Researcher: The target is a putative prefoldin subunit from Eimeriorina: MSQEQLTEAMREFDRLIGRMEENLQMRNKLMTQQNENEGVAKELSQLEEDSVLYKVVGPVLVRQNRGDATATVNKRLDYIRGELQRCDKLDSDMKAQLKEATQRIETLQKKMLDREKQRSGRI

The starting minibinder is: MIVSPSDALRGAEDLLVILAPSGRVTFIWYQREGDDRRLRRATFDLRDPDDVPPAFQPILRALAR

Backbone model:
């Protein structure tokens, strides 16, 4: 009974660790995307004045001005930055949950130790 | 089972082509890789005809005048 409760508490702790690792992996992907898109935004800001931009839509080339291309990249950066903020919030929340899970494990371990001492004292 | 000379652009999305007056061309696109999309960038010099891989040549031929 108490051993199964401890085992379940340890499994919850492990699930939390797994979720935290997944969030870290997502955050790393978003950081890579942020760096990549910031590089494109910088390149667009440094284009030669007479550069011509085209967007490829299927087999069709569509002329695109620098302002629209820059706006598209900046919109994507705003999305990525929002997602990074969500990852940071989620990480904070899961750290709080991990603290609670740790305290539950410690409580169950203490209960089991105290019961074991009581049984050993009944000799 | 298909061998494609344009494998570098297979699954490309949001492809942007930037043609500079100097003859430099930059391709910027999103490449689908499983569940992820990675930003790819390639820059070539149109003044050097050997600089351009086959995958990009059809698009450049459409732009050449």
């Amino acid at each position: 009974m108490s051993q199964e409760q401890l085992t379940e508490a340890m499994r919850e702790f492990d699930r939390l660790i797994g979720r935290m690792e997944e969030n870290l992996q997502m955050r790393n992907k978003l950081m890579t995307q942020q760096n990549e898109n910031e590089g494109v935004a910088k390149e667009l800001s440094q284009l030669e004045e007479d550069s011509v931009l085209y967007k490829v839509v299927g087999p069709v080339l569509v002329r695109q001005n620098r302002g629209d291309a820059t706006a598209t990249v900046n919109k994507r950066l705003d999305y990525i930055r929002g997602e990074l903020q969500r990852c940071d919030k989620l990480d904070s929340d899961m750290k709080a949950q991990l603290k609670e899970a740790t305290q539950r494990i410690e409580t169950l371990q203490k209960k089991m130790l105290d019961r074991e001492k009581q049984r050993s004292g009944r000799i | 089972m298909i061998v494609s000379p344009s494998d570098a652009l297979r699954g490309a999305e949001d492809l942007l082509v930037i043609l500079a007056p100097s003859g430099r061309v930059t391709f910027i696109w999103y490449q689908r890789e499983g569940d992820d999309r990675r930003l790819r960038r390639a820059t070539f010099d149109l003044r050097d005809p050997d600089d351009v891989p086959p995958a990009f040549q059809p698009i450049l031929r459409a732009l050449a005048r």

Modeller: Every structure and every effect on binding here comes from computation, not experiment.

Researcher: The first step is L19I, R37D and L39N. Binder L19 pairs backbones with target V52, R37 sits near the target's like-charged R76, and L39 touches its E36, N37 and V40. What consequence does this have for binding?

Modeller: Predicted binding becomes weaker, so the start remains the working design. I19 adds contact with target Y54, and D37 only grazes Q33. N39 hydrogen-bonds to target N37 but leaves V40. Putting a polar amide beside that valine may outweigh any relief of charge repulsion.

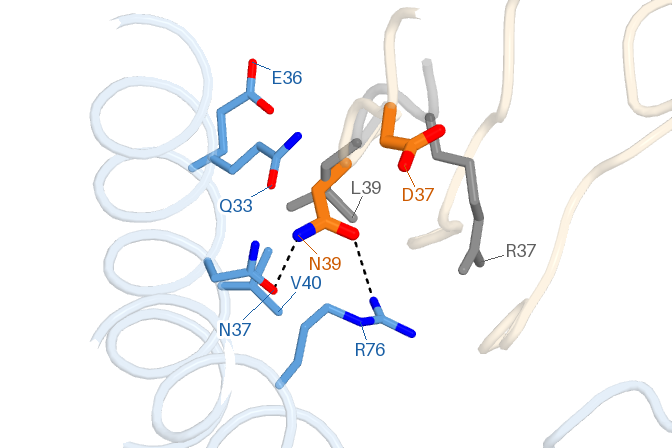
L39N and R37D near target Q33, E36, N37, V40 and R76, with old side chains gray, new ones orange and target residues blue. The close-ups each come from a single predicted structure, whose polar contacts are dashed; a bond that most other predictions lack is treated as absent in the text.

Researcher: Binder Y30 hydrogen-bonds to target N37 and R76, while I59 grazes L61. Would you keep Y30W with I59Y or drop it?

Modeller: Keep it; predicted binding improves, making this the working design. W30 lies against target Q33, N37 and R76, and Y59 covers V56 and L61. Larger aromatic side chains probably bury more surface, though either mutation could be responsible.

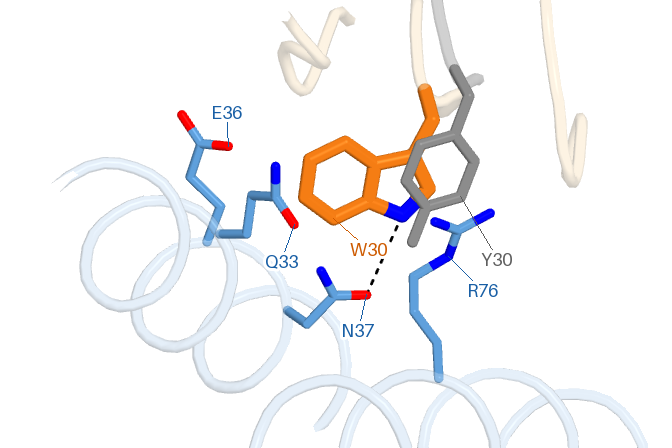
Y30W beside target Q33, E36, N37 and R76.

Researcher: Binder L15 pairs backbones with target V56, I28 brushes V40 and E43, and A62 brushes L61. Tell me what L15F, I28L and A62P do to affinity.

Modeller: They lower predicted affinity sharply. The mutated positions keep similar contacts, but binder L39 loses its backbone hydrogen bond to target E36. Proline may disturb the binder's helix, though the cause isn't isolated.

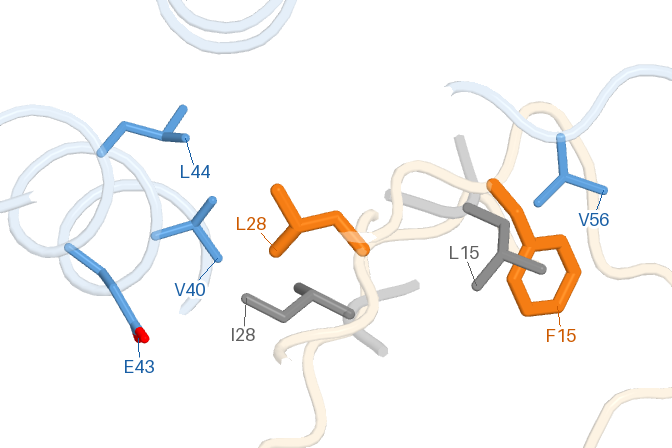
L15F and I28L with target V40, E43, L44 and V56.

Researcher: Binder I18 rests on target L47 and L53, and W30 on Q33, N37 and R76. Where does I18Q with W30E stand relative to the working design?

Modeller: Far behind in predicted binding. Q18 only skims target V52 and L53, and E30 has no lasting contact. Replacing two large hydrophobic groups with polar ones likely gives up too much packing.

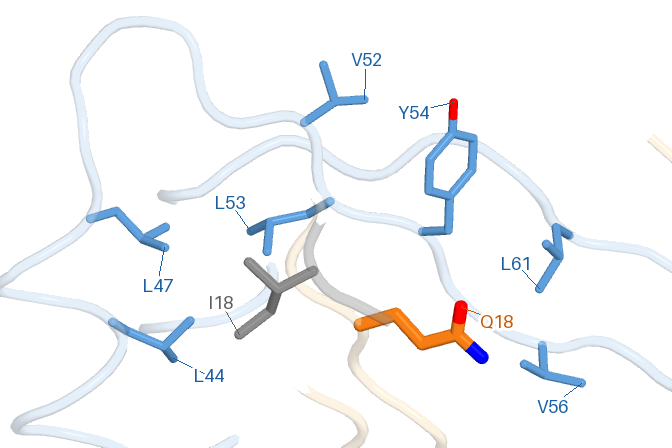
I18Q among target L44, L47, V52 and L53.

Researcher: Binder L16 touches target L53, and P21 meets the loop at E48 and D50. Judge L16V with P21Y: does binding drop?

Modeller: Yes, predicted binding drops steeply. The binder can't be placed reliably, so the new contacts are unknown and offer no explanation.

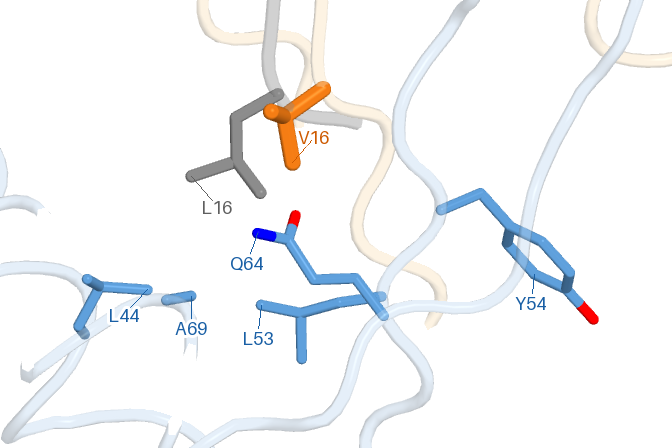
L16V near target L44, L53, Y54, Q64 and A69.

Researcher: Binder L19 pairs with target V52, W30 touches Q33, N37 and R76, and L39 touches E36 and V40. How should L19Y, W30H and L39N together rank?

Modeller: Below the working design in predicted binding. Y19 keeps the pairing and H30 hydrogen-bonds to target R76, but H30 gives up Q33 and N37, and N39 gives up V40. Reduced coverage of the target's helix may be the cost.

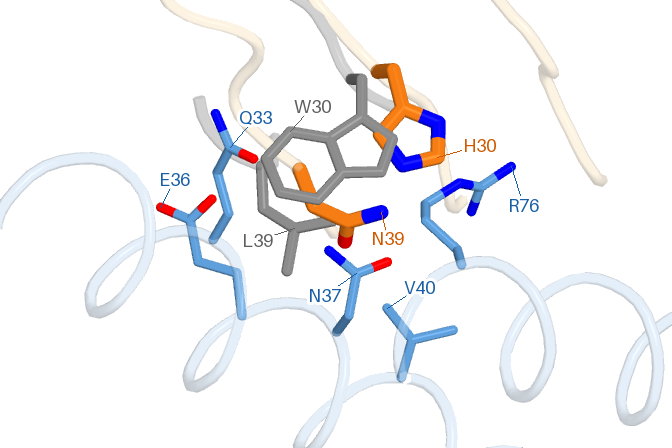
W30H and L39N beside target Q33, E36, N37, V40 and R76.

Researcher: Binder L39 has a backbone hydrogen bond to target E36 and also touches V40. What does L39A alone do to binding?

Modeller: Predicted binding becomes stronger, and the mutation carries forward. A39 keeps target E36 and releases V40, while binder A20 and S22 gain contacts with target E48. A small side chain here may let the whole sheet settle better.

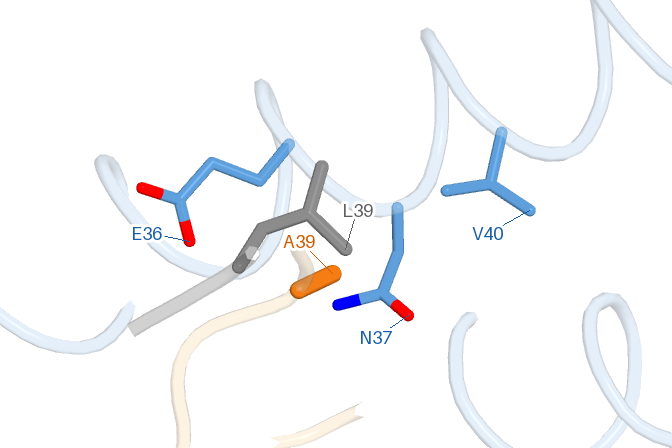
L39A beside target E36, N37 and V40.

Researcher: Binder W30 now hydrogen-bonds to target N37 and lies against V40, V73 and R76. Would you keep W30Q?

Modeller: Either way; predicted binding hardly shifts, so W30 stays. Q30 retains the bond to target N37 and the contact with R76, suggesting these can suffice without a ring.

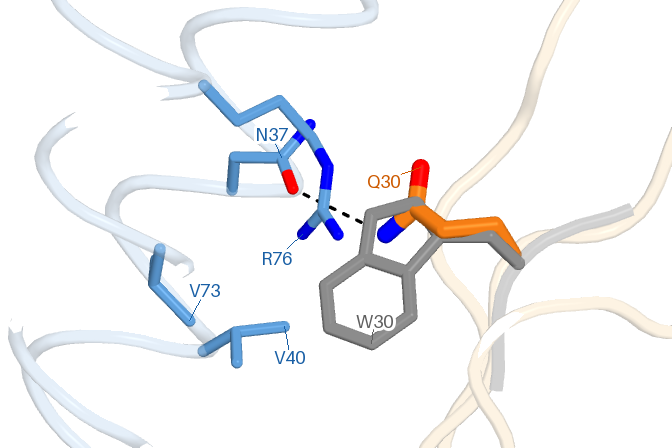
W30Q with target N37, V40, V73 and R76.

Researcher: Binder G11 has no stable partner, and R37 remains near target R76. What do G11D and R37I do to affinity?

Modeller: They leave predicted affinity about unchanged and aren't adopted. D11 finds no partner either, and I37 brushes target Q33 and R76. The repulsion between the arginines seems to cost little.

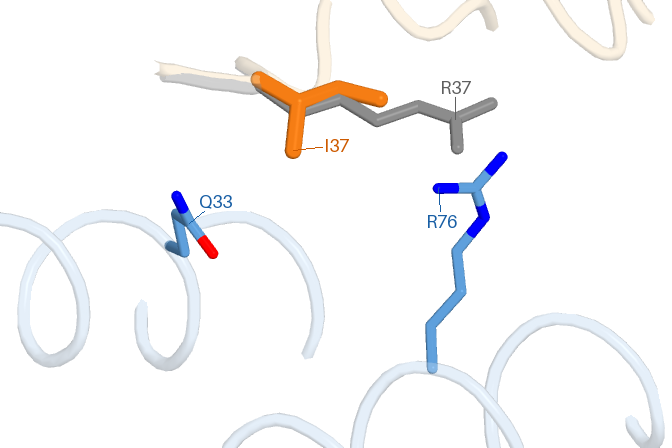
R37I near target Q33 and R76.

Researcher: Binder R24 grazes target E43 and E48, and A39 holds E36. Where does R24N with A39L stand?

Modeller: Behind the working design in predicted binding. N24 makes no persistent contact. L39 regains target V40 but loses the backbone bond to E36, and the contacts gained at E48 disappear. That fits a preference for alanine, though R24N may contribute.

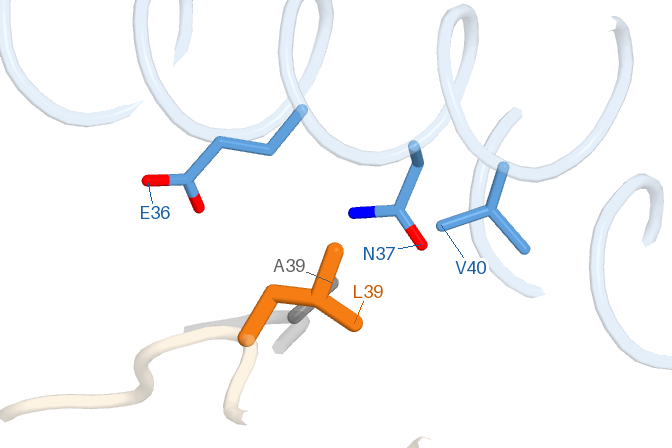
A39L beside target E36, N37 and V40.

Researcher: Binder V17 pairs backbones with target Y54, R37 neighbours R76, and R38 forms a salt bridge with E36. Judge V17R, R37M and R38K: does binding drop?

Modeller: Yes, the predicted drop is large. R17 leans on target Y54, M37 touches only lightly, and K38 keeps the bridge. However, binder S22 loses its backbone bond to target E48, and R40 its bridge to E36. The longer residue at 17 may shift the binder.

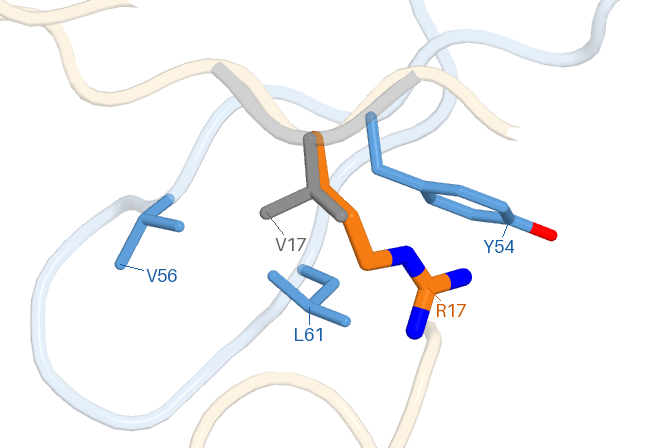
V17R with target Y54, V56 and L61.

Researcher: Binder I2 has no regular contact, while W30 meets target N37, V40, V73 and R76. How should I2L with W30Y rank?

Modeller: About level in predicted binding, so the working design stays. L2 reaches target P59, and Y30 hydrogen-bonds to N37 and R76. Tyrosine seems a fair substitute, which hints that I59Y mattered in the earlier gain.

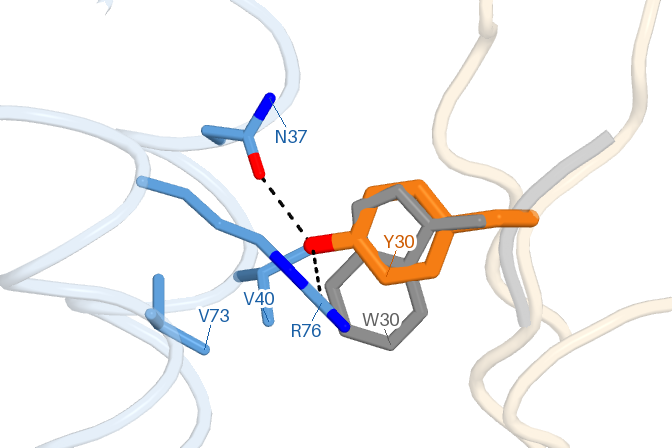
W30Y beside target N37, V40, V73 and R76.

Researcher: Binder L15 and V17 pair with target V56 and Y54, and W30 spans N37, V40, V73 and R76. What consequence do L15I, V17W and W30I have?

Modeller: Predicted binding becomes much weaker. Both pairings survive and W17 rests against target Y54, but I30 keeps only R76. Bulk at 17 and the lost hydrogen bond at 30 are both plausible causes.

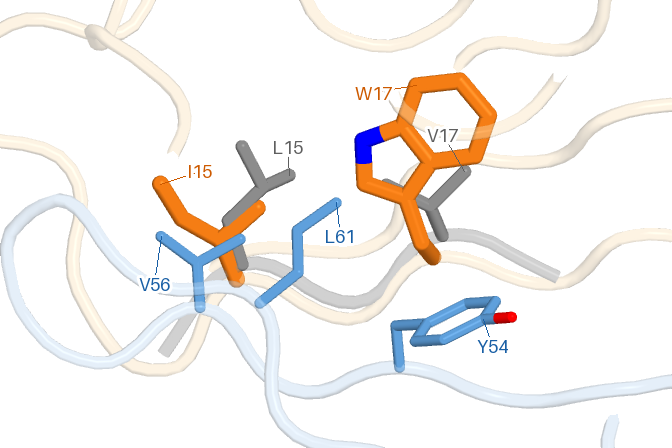
V17W and L15I with target Y54, V56 and L61.

Researcher: Binder L15 touches target V56, I28 touches V40, and R37 is near R76. Would you keep L15I, I28H and R37I?

Modeller: Keep them; predicted binding improves, and all three enter the working design. I15 holds target V56, I37 makes only glancing contacts, and H28 keeps V40 while hydrogen-bonding to E43. Binder E13 also gains a salt bridge to target R76. Histidine plausibly suits a patch that is part hydrophobic and part acidic, but its effect isn't isolated.

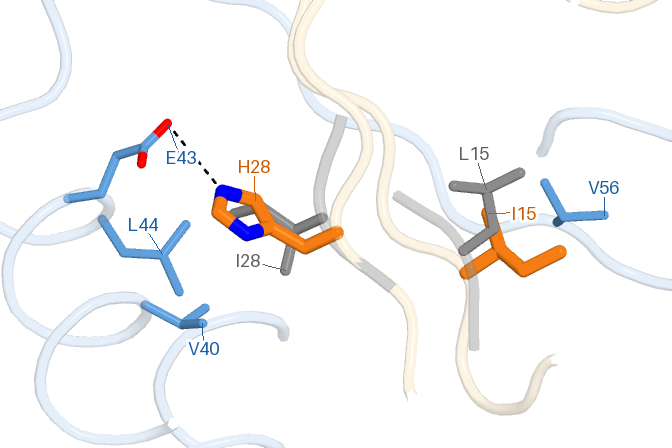
L15I and I28H with target V40, E43, L44 and V56.

Researcher: Binder D35 and R41 form salt bridges with target K29 and E43, and A39 bonds to E36. Tell me what D35W, A39N and R41Y do to affinity.

Modeller: They lower predicted affinity greatly. W35 lies against target M26 and K29, and N39 keeps E36, but Y41 finds no steady partner. Both bridges go, as does binder E13's to target R76, and the new packing probably can't compensate.

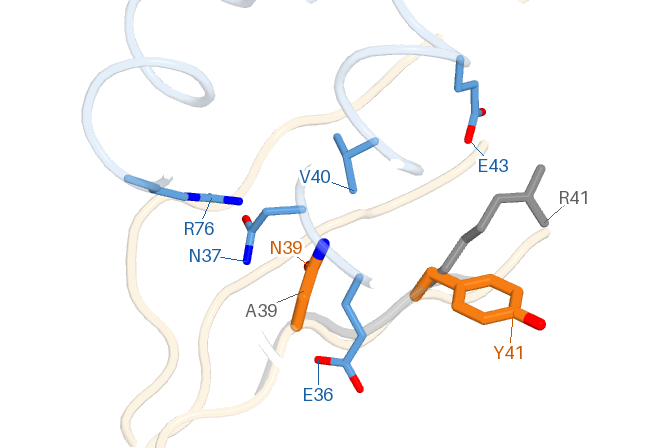
A39N and R41Y near target E36, N37, V40, E43 and R76.

Researcher: Binder V17 pairs with target Y54 and now touches L61. Where does V17F alone stand?

Modeller: Far behind in predicted binding. F17 keeps both interactions and adds side-chain contact with target Y54, while binder L16 loses target L44. Since arginine and tryptophan here also accompanied large losses, I infer there is little room for bulk.

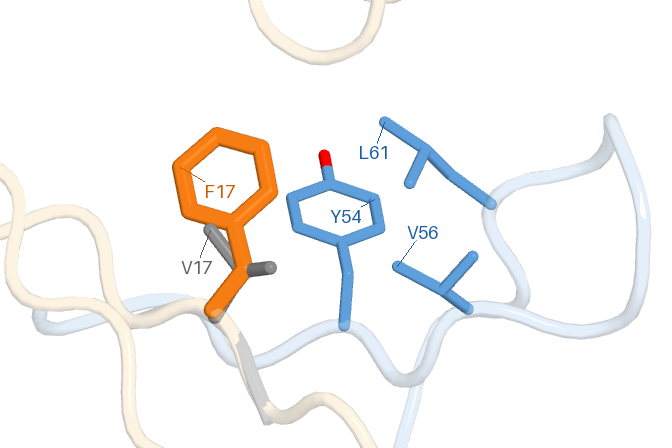
V17F with target Y54, V56 and L61.

Researcher: Binder L16 touches target L44 and L53, and L63 touches Y54 and L61. Judge L16M with L63A: does binding drop?

Modeller: Yes, predicted binding drops. M16 keeps only target L44 and A63 only Y54, while binder V17 and Y59 also lose target L61. Thinner hydrophobic cover on both faces of the target's strands is the likely reason.

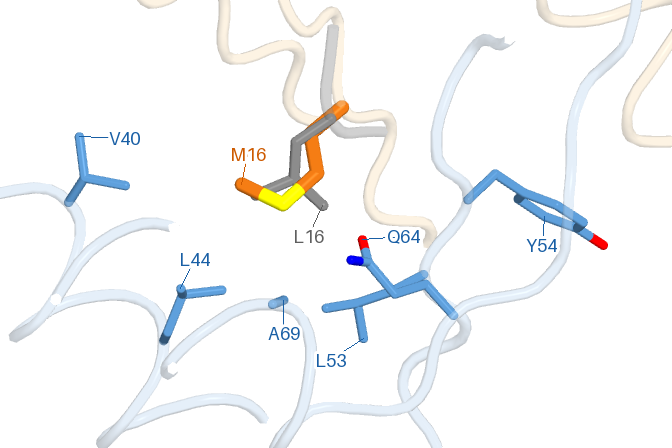
L16M among target V40, L44, L53 and Y54.

Researcher: Binder E13 forms a salt bridge with target R76. How should E13A rank?

Modeller: About level in predicted binding, so E13 stays. A13 has no lasting contact. The bridge seems dispensable, perhaps because binder D14 also pairs with target R76.

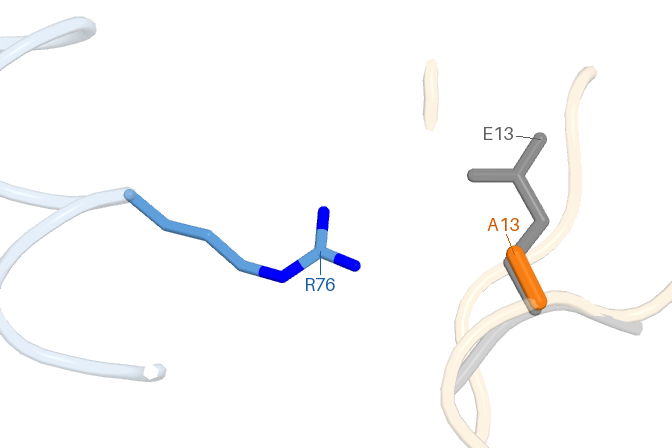
E13A near target R76.

Researcher: Which design is best overall?

Modeller: The one carrying L15I, I28H, Y30W, R37I, L39A and I59Y. It has a confidently modelled interface and is predicted to bind far better than the start: MIVSPSDALRGAEDILVILAPSGRVTFHWWQREGDDIRARRATFDLRDPDDVPPAFQPYLRALAR

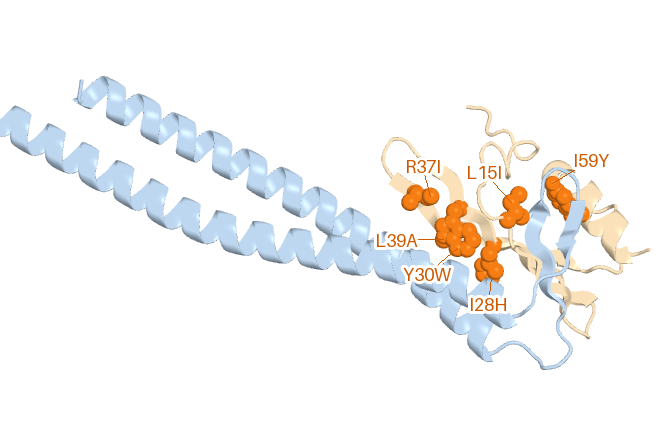
The final complex, with the target pale blue, the binder pale orange and side chains that differ from the start as orange spheres.

Researcher: What does this target want from a binder?

Modeller: The predictions favor backbone pairing from binder positions 15, 17 and 19 to target V56, Y54 and V52, with a compact valine at 17. Hydrophobic side chains surround that pairing: binder L16 and I18 against target L44, L47 and L53, and binder Y59 and L63 over target Y54, V56 and L61.

Along the target's helices, they favor alanine at binder 39 and a hydrogen-bonding W, Y or Q at 30, facing target N37. The best design also has histidine at 28, and salt bridges from binder D14, D35, R38 and R41 to target R76, K29, E36 and E43.

They disfavor bulk at 17 and leucine at 39. Less certainly, because these mutations came in groups, they argue against polar residues at 18 or 39, proline at 62, trimming L16 or L63, and giving up the salt bridges at 35 and 41.